Q: The target is a GyrI-like domain-containing protein: MITVEYRQAMVMDLDGAKGVPEWAEDLWELSDRANVTNWFIATANVGIITSEADEWHRIEVTLELWDGEPPADDVLWARGETVELYSSSGKLHMVGPFGNSSGKLIDLREQARNWLVRANVRPGPGARYSDEQPPEGLETYRLQFWPALP
The starting design is a 93-residue minibinder: MLVLSGVEVRISSELDDEDVEEFGINVKKLMFYLVHEADTAEEAKELLEKLKREGKIKKLDVKVEQEGDEIKVIVKSLVGDGEVEITFTLKVR

The predicted pose of the binder on its target:
């Protein structure tokens, strides 16, 4: 699980800004674009989820590696965005805007290549509120990675 | 990359929620950038100077100080008729 803060959570390569090519968007510019475009956008090493459910809540994100484009599941996962994401190290984690990590990685098993990423969102299993912690169960996310073709 | 470990806020006068909201959005964007782009206090200072030269931080007075293994980012601005000062404490991941 990861906490959404200011409506955002990210999937980020462990190399962060160190591993990006010159064409990569500056994170300042990416942050601006995330506020006014689609709910899932990316540049080198970073993808940003913008949550519609709440500014502050915990989400479950499933990270999947596929050999090629996975089958669409429009019934269960009707809301989706597919973007390109360059990954320098091939190792990514979920991270909040202020640097807190989920502590769990996906290993894409290749370095320095472009991936296609399909992000899906659906309603969670049911809201659970607490006085002292972010709400849970509002949204469930899935990110699917497969190699981008040349 | 840095990690936020503390926040302290000082406000000189009573402020409207709407005035504070715009300030908060600007500060969030600044902290997102610094936290994810810098690994050290010196890198954070360099990035801050770059943002100032590019005109990207408007009326924010920002300082970076290192106290042992903690990095303090002090953000001050005039908001409405008052002044808001936020001190962020960052640590190396």
């Amino acid at each position: 699980m990861i906490t959404v803060e200011y409506r955002q959570a990210m999937v980020m390569d462990l190399d962060g800004a160190k591993g990006v090519p010159e064409w990569a968007e500056d994170l300042w510019e990416l942050s601006d674009r995330a506020n006014v475009t689609n709910w899932f956008i990316a540049t080198a090493n970073v993808g940003i989820i913008t949550s519609e459910a709440d500014e502050w809540h915990r989400i479950e994100v499933t990270l999947e590696l596929w050999d090629g484009e996975p089958p669409a599941d429009d019934v269960l996962w009707a809301r989706g965005e597919t973007v390109e994401l360059y990954s320098s190290s091939g190792k990514l984690h979920m991270v909040g805007p202020f640097g807190n990590s989920s502590g769990k990685l996906i290993d894409l098993r290749e370095q320095a290549r472009n991936w296609l990423v399909r992000a899906n969102v659906r309603p969670g299993p049911g809201a659970r509120y607490s006085d002292e912690q972010p709400p849970e169960g509002l949204e469930t996310y899935r990110l699917q990675f497969w190699p981008a073709l040349p | 990359m840095l990690v936020l470990s503390g926040v302290e806020v000082r406000i000189s006068s009573e402020l409207d929620d709407e005035d504070v909201e715009e300030f908060g959005i600007n500060v969030k964007k600044l902290m997102f950038y610094l936290v994810h782009e810098a690994d050290t206090a010196e890198e954070a200072k360099e990035l801050l100077e770059k943002l100032k030269r590019e005109g990207k931080i408007k009326k924010l007075d920002v300082k970076v100080e290192q106290e042992g293994d903690e990095i303090k980012v002090i953000v001050k601005s005039l908001v409405g008729d008052g002044e808001v000062e936020i001190t962020f404490t960052l640590k190396v991941r």
How does it sit on the target?

A: Its first helix supplies most of the interface. Binder F32 and H36 lie against target M10 and L27, Y33 meets target W28, and K28, M31 and V35 gather around target F98. The first strand runs beside target F98 and G99. All structures and binding effects here are computed and would need experimental confirmation.

Q: Call the best design so far the parent. Is the M1H, K28M mutant worse at binding than the parent?

A: No, they are predicted to be comparable, so the parent stays. Binder H1 gains a hydrogen bond to the backbone of target G99. M28 still touches target Y6 but gives up target F98 and the hydrogen bond to Q8. Gains and losses may cancel.

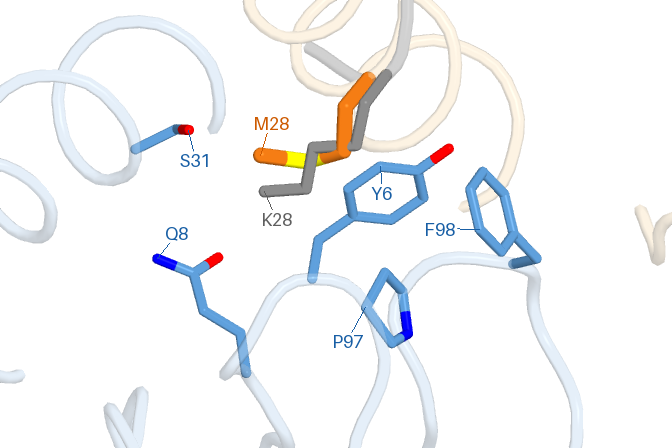
K28M beside target Y6, Q8 and F98, with the old side chain gray, the new one orange and the target blue. Each close-up shows one of several predicted models, with close polar atoms joined by dashes; a bond that most other predictions lack is treated as absent in the text.

Q: Does the V7R, F32M mutant hold the target more tightly?

A: Seemingly yes, by a large predicted margin, and it becomes the parent. Where V7 has no lasting contact, R7 forms a salt bridge with target E5 and rests on F98. The flexible M32 keeps target M10 and P97, trades L27 and S31 for I48, and adds a backbone hydrogen bond with P97. Either edit could drive the gain.

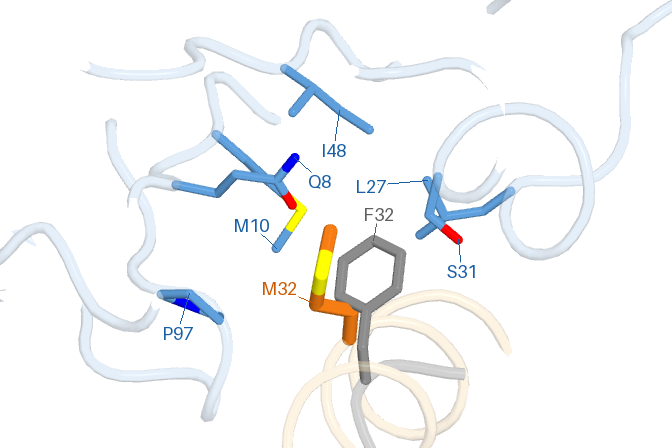
F32M among target M10, L27, I48 and P97.

Q: Is E21R likely to gain or lose affinity?

A: It is predicted to gain, and is carried forward. Binder E21 has no steady partner, whereas R21 pairs with target E55. Reversing the charge probably suits this acidic neighbor.

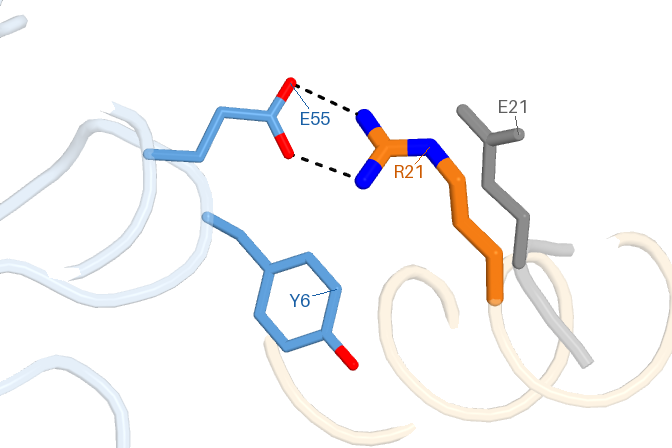
E21R near target Y6 and E55.

Q: Does M1H alone bind more tightly than this parent?

A: No, predicted binding is far weaker. Binder M1 now nestles against target M12, L14 and H93, while H1 only grazes target G99. Binder L4 also switches its backbone bond from target G99 to F98, suggesting that the strand slips.

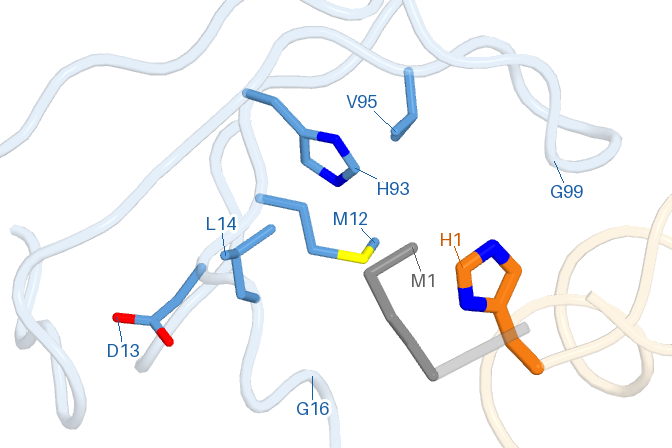
M1H with target M12, L14, H93 and G99.

Q: Is E37K expected to keep, gain or lose binding?

A: It is expected to lose a great deal. Lysine replaces a like-charge approach to target D26 with a salt bridge, which looks attractive. However, binder M1 leaves target M12, L14 and H93, a distant cost that may outweigh the local benefit.

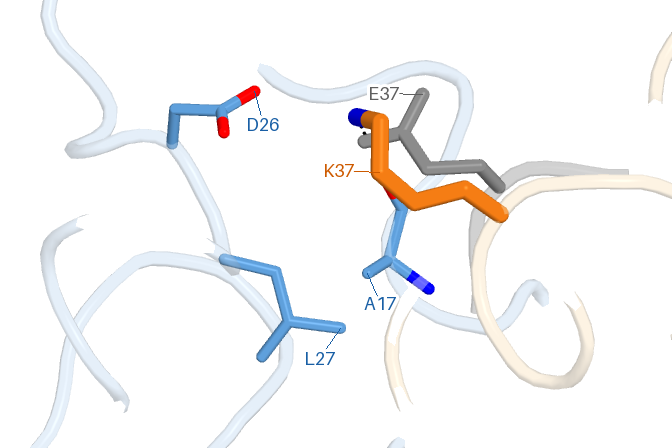
E37K beside target A17, D26 and L27.

Q: Is the Y33K, E37K mutant worse than the parent?

A: Yes, far worse in the prediction. Binder Y33 hydrogen-bonds to target D26 and covers L27 and W28; K33 forms a salt bridge with that aspartate and keeps W28 but loses L27. Binder K37 loses the backbone bond to target K18. Since E37K does badly alone, Y33K need not be responsible.

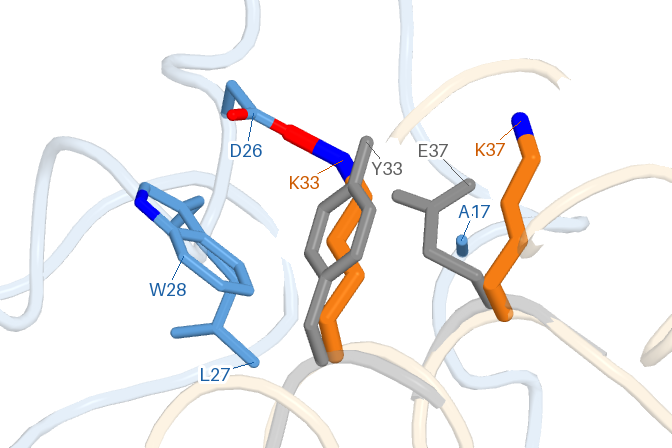
Y33K and E37K with target A17, D26, L27 and W28.

Q: Does L90F hold on more tightly?

A: Seemingly not; its modelled grip loosens. Both side chains only brush target F98, so the ring adds little. Binder M1 loses target L14 and Y33 loses its hydrogen bond to target D26, perhaps because the extra bulk disturbs the binder's packing.

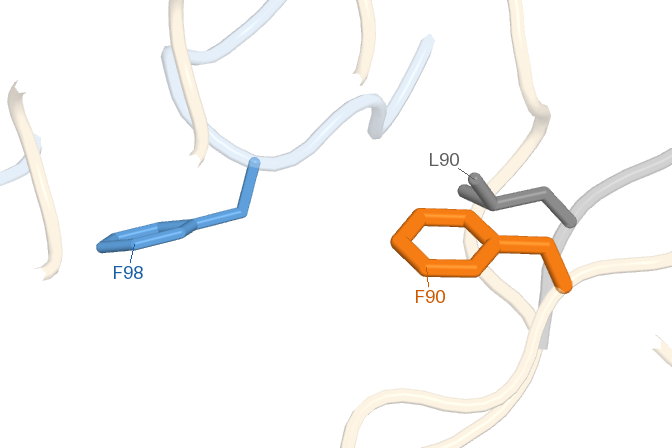
L90F near target F98.

Q: Is F88I likely to gain or lose affinity?

A: Likely neither; computed affinity holds, and the parent stays. Isoleucine leans on target F98 as phenylalanine does, so a ring seems unnecessary here.

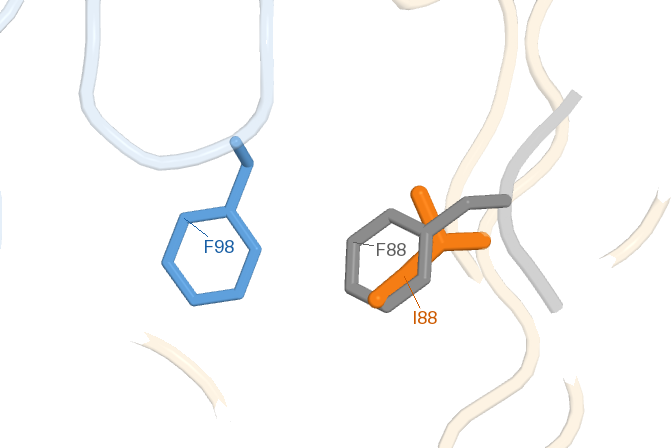
F88I beside target F98.

Q: Does the L2H, L30R mutant bind more tightly than the parent?

A: No, it is predicted to be far worse, and cannot be placed reliably on the target. Binder L2 and L30 only skim target G99 and W28, respectively, so the contacts do not explain the result.

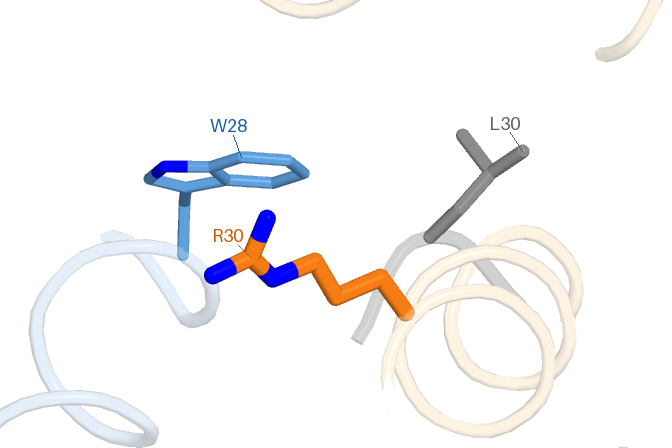
L30R near target W28, with the mutant laid onto the parent's pose.

Q: Should the H36D, L51Q mutant keep, gain or lose binding?

A: A large loss is predicted. Binder D36 keeps most of the histidine's neighbors but loses target V46, and Q51 still meets target W28. Binder Y33 also leaves target D26 and L27. A charge beside the nonpolar target M12 and L27 may be costly, though neither edit is isolated.

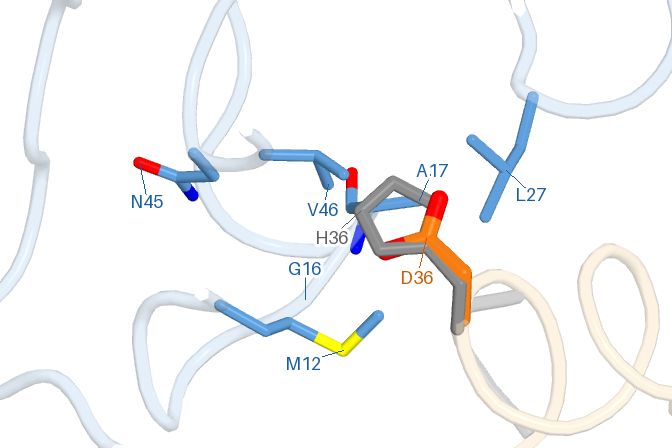
H36D among target M12, A17, L27 and V46.

Q: Is the L4A, E37K, L48V, K56R mutant worse at binding?

A: Yes, it is computed to be much worse. Binder R56 gains salt bridges with target D26 and E29, but the small A4 loses leucine's packing against target F98, G99 and N100. Binder position 48 has no stable contact either way. The trimmed strand and E37K are both plausible causes.

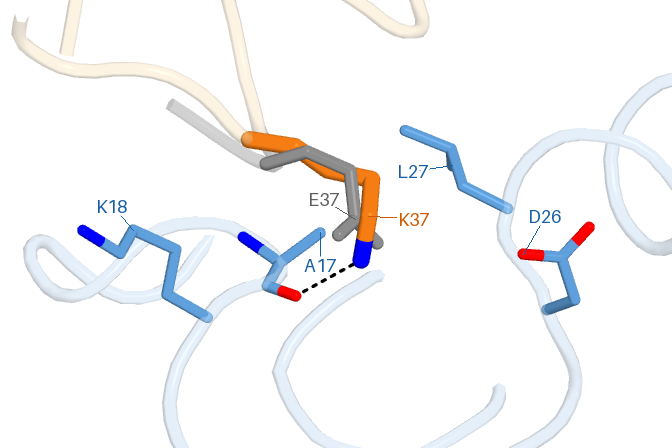
E37K with target A17, K18, D26 and L27.

Q: Does the V3L, I25D, M31F, H36Y mutant hold the target more tightly?

A: Seemingly not; its predicted grip weakens. L3 settles on target S101, D25 and F31 keep target Y6 and F98 respectively, and Y36 adds a hydrogen bond to the backbone of target A44. Binder M1 loses target H93, but the contacts offer no clear explanation.

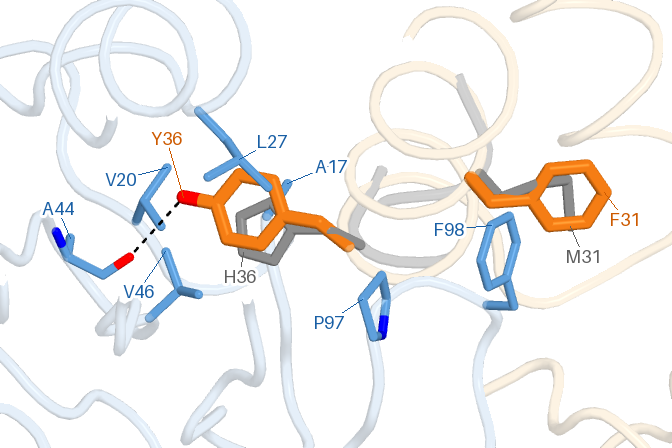
H36Y and M31F with target A17, L27, A44 and F98.

Q: Is the M1W, R21V, E37K, E43D mutant likely to gain or lose affinity?

A: It is predicted to lose heavily. V21 and D43 forfeit salt bridges with target E55 and K18, although K37 gains one with target D26. W1 touches target H93 and G99 but leaves M12 and L14. The pose also shifts, making blame hard to assign.

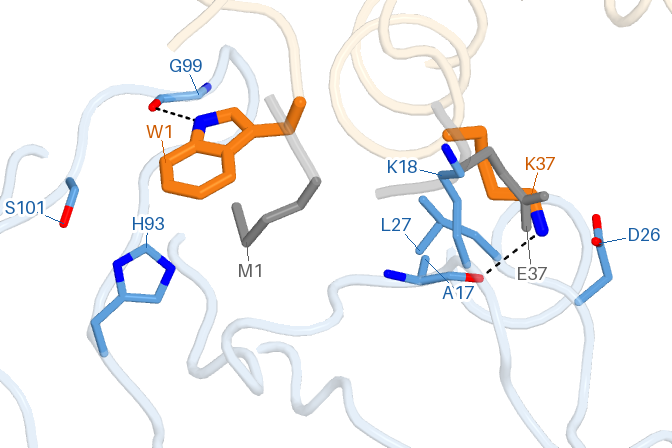
M1W and E37K with target A17, D26, H93 and G99.

Q: Does the I25L, Y33R mutant bind more tightly than the parent?

A: No, modelled binding is weaker. L25 keeps target Y6. R33 pairs with target D26 and stays on W28 but loses L27, while binder D39 stops packing against target K18. The new salt bridge may not repay the lost packing.

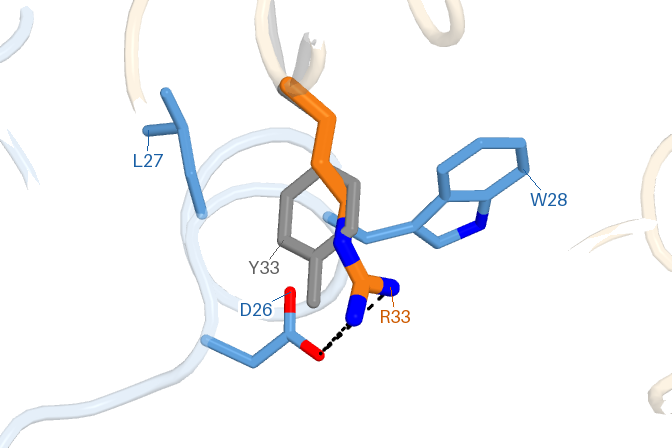
Y33R beside target D26, L27 and W28.

Q: Is the M1H, Y33K, H36Q, L78K mutant expected to keep, gain or lose binding?

A: It is expected to gain, and becomes the parent. Here H1 lies against target M12, L14 and G16 and hydrogen-bonds to H93. K33 pairs with target D26, Q36 loses target V46 but keeps the backbone bond with A17, and position 78 remains without a steady contact. M1H alone does badly, so its companions may help it settle, but no single edit can take credit.

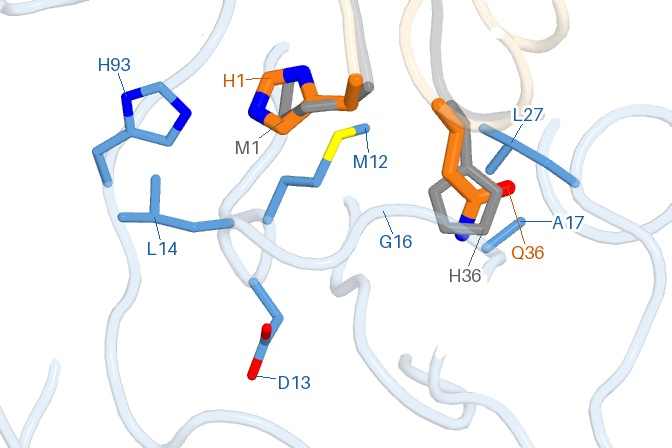
H36Q and M1H with target M12, L14, A17 and H93.

Q: Is the L4Q, L30M, V35Y, Q36V mutant worse than this parent?

A: Yes, far worse by prediction. Q4 hydrogen-bonds to target N100 but loses F98 and the backbone bond with G99. Y35 loses target M12, V36 adds target M10 and V46, and position 30 still hardly reaches target W28. Binder H1 also loses its bond to target H93, so a loosened first strand may be the cause.

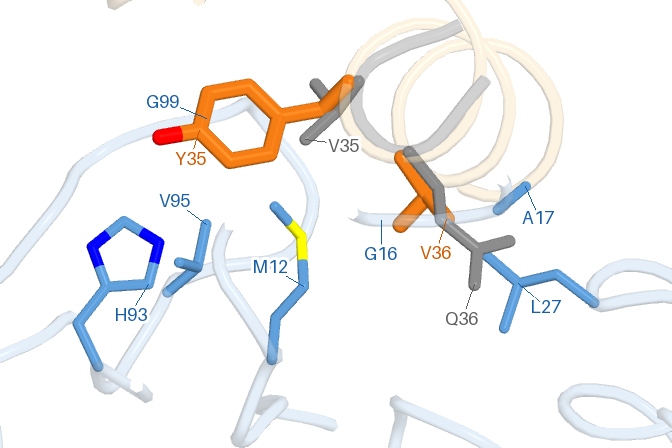
Q36V and V35Y with target M12, A17, L27 and G99.

Q: Does the K28M, V35I mutant hold on more tightly?

A: Seemingly not; its predicted grip stays similar, and the parent stands. M28 retains the lysine's packing but loses hydrogen bonds to target Q8 and S31, while I35 adds target F98. These changes may offset each other.

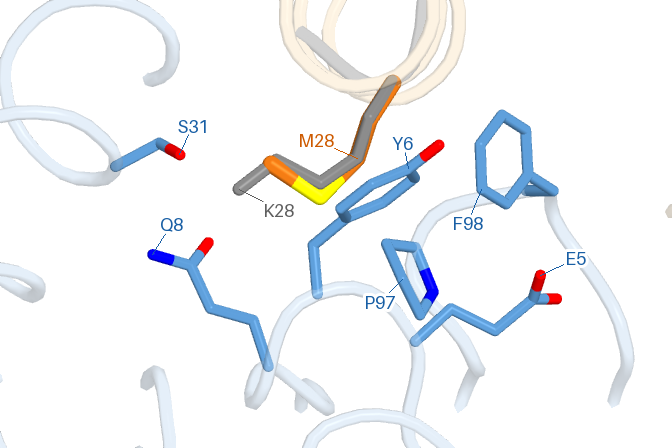
K28M among target Y6, Q8, S31 and F98.

Q: Which design is best overall?

A: The one carrying M1H, V7R, E21R, F32M, Y33K, H36Q and L78K. It is predicted to bind far better than the start, with a confidently modelled interface: HLVLSGREVRISSELDDEDVREFGINVKKLMMKLVQEADTAEEAKELLEKLKREGKIKKLDVKVEQEGDEIKVIVKSKVGDGEVEITFTLKVR

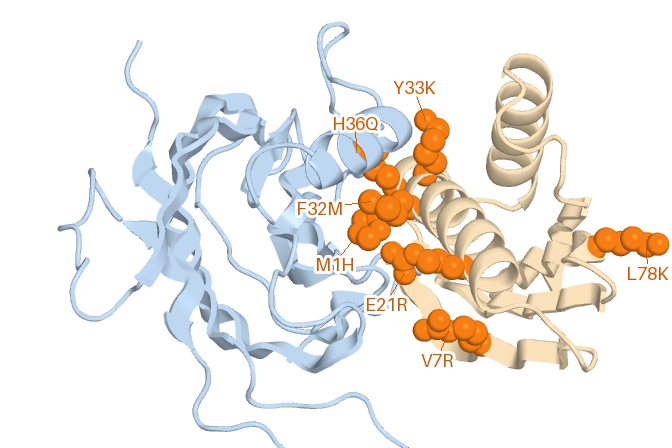
The final complex, with the target pale blue, the binder pale orange and side chains that differ from the start as orange spheres.

Q: What does this target want from a binder?

A: The predictions favor a nonpolar center: binder L4, M31 and a hydrophobic residue at 88 against target F98, with M32 against target M10 and P97. Around it they favor complementary charges, with binder R7, R21 and K33 facing target E5, E55 and D26, and binder D39 and E43 facing target K18. Binder position 1 does best seated against target M12, L14 and H93, which histidine manages only in some contexts. At binder position 36, glutamine or histidine appears suitable.

The predictions disfavor E37K despite its possible salt bridge, as well as L90F. Combinations that replace binder L4 or put aspartate at 36 also fare badly. Throughout, a new contact seems most useful when it leaves the first strand seated.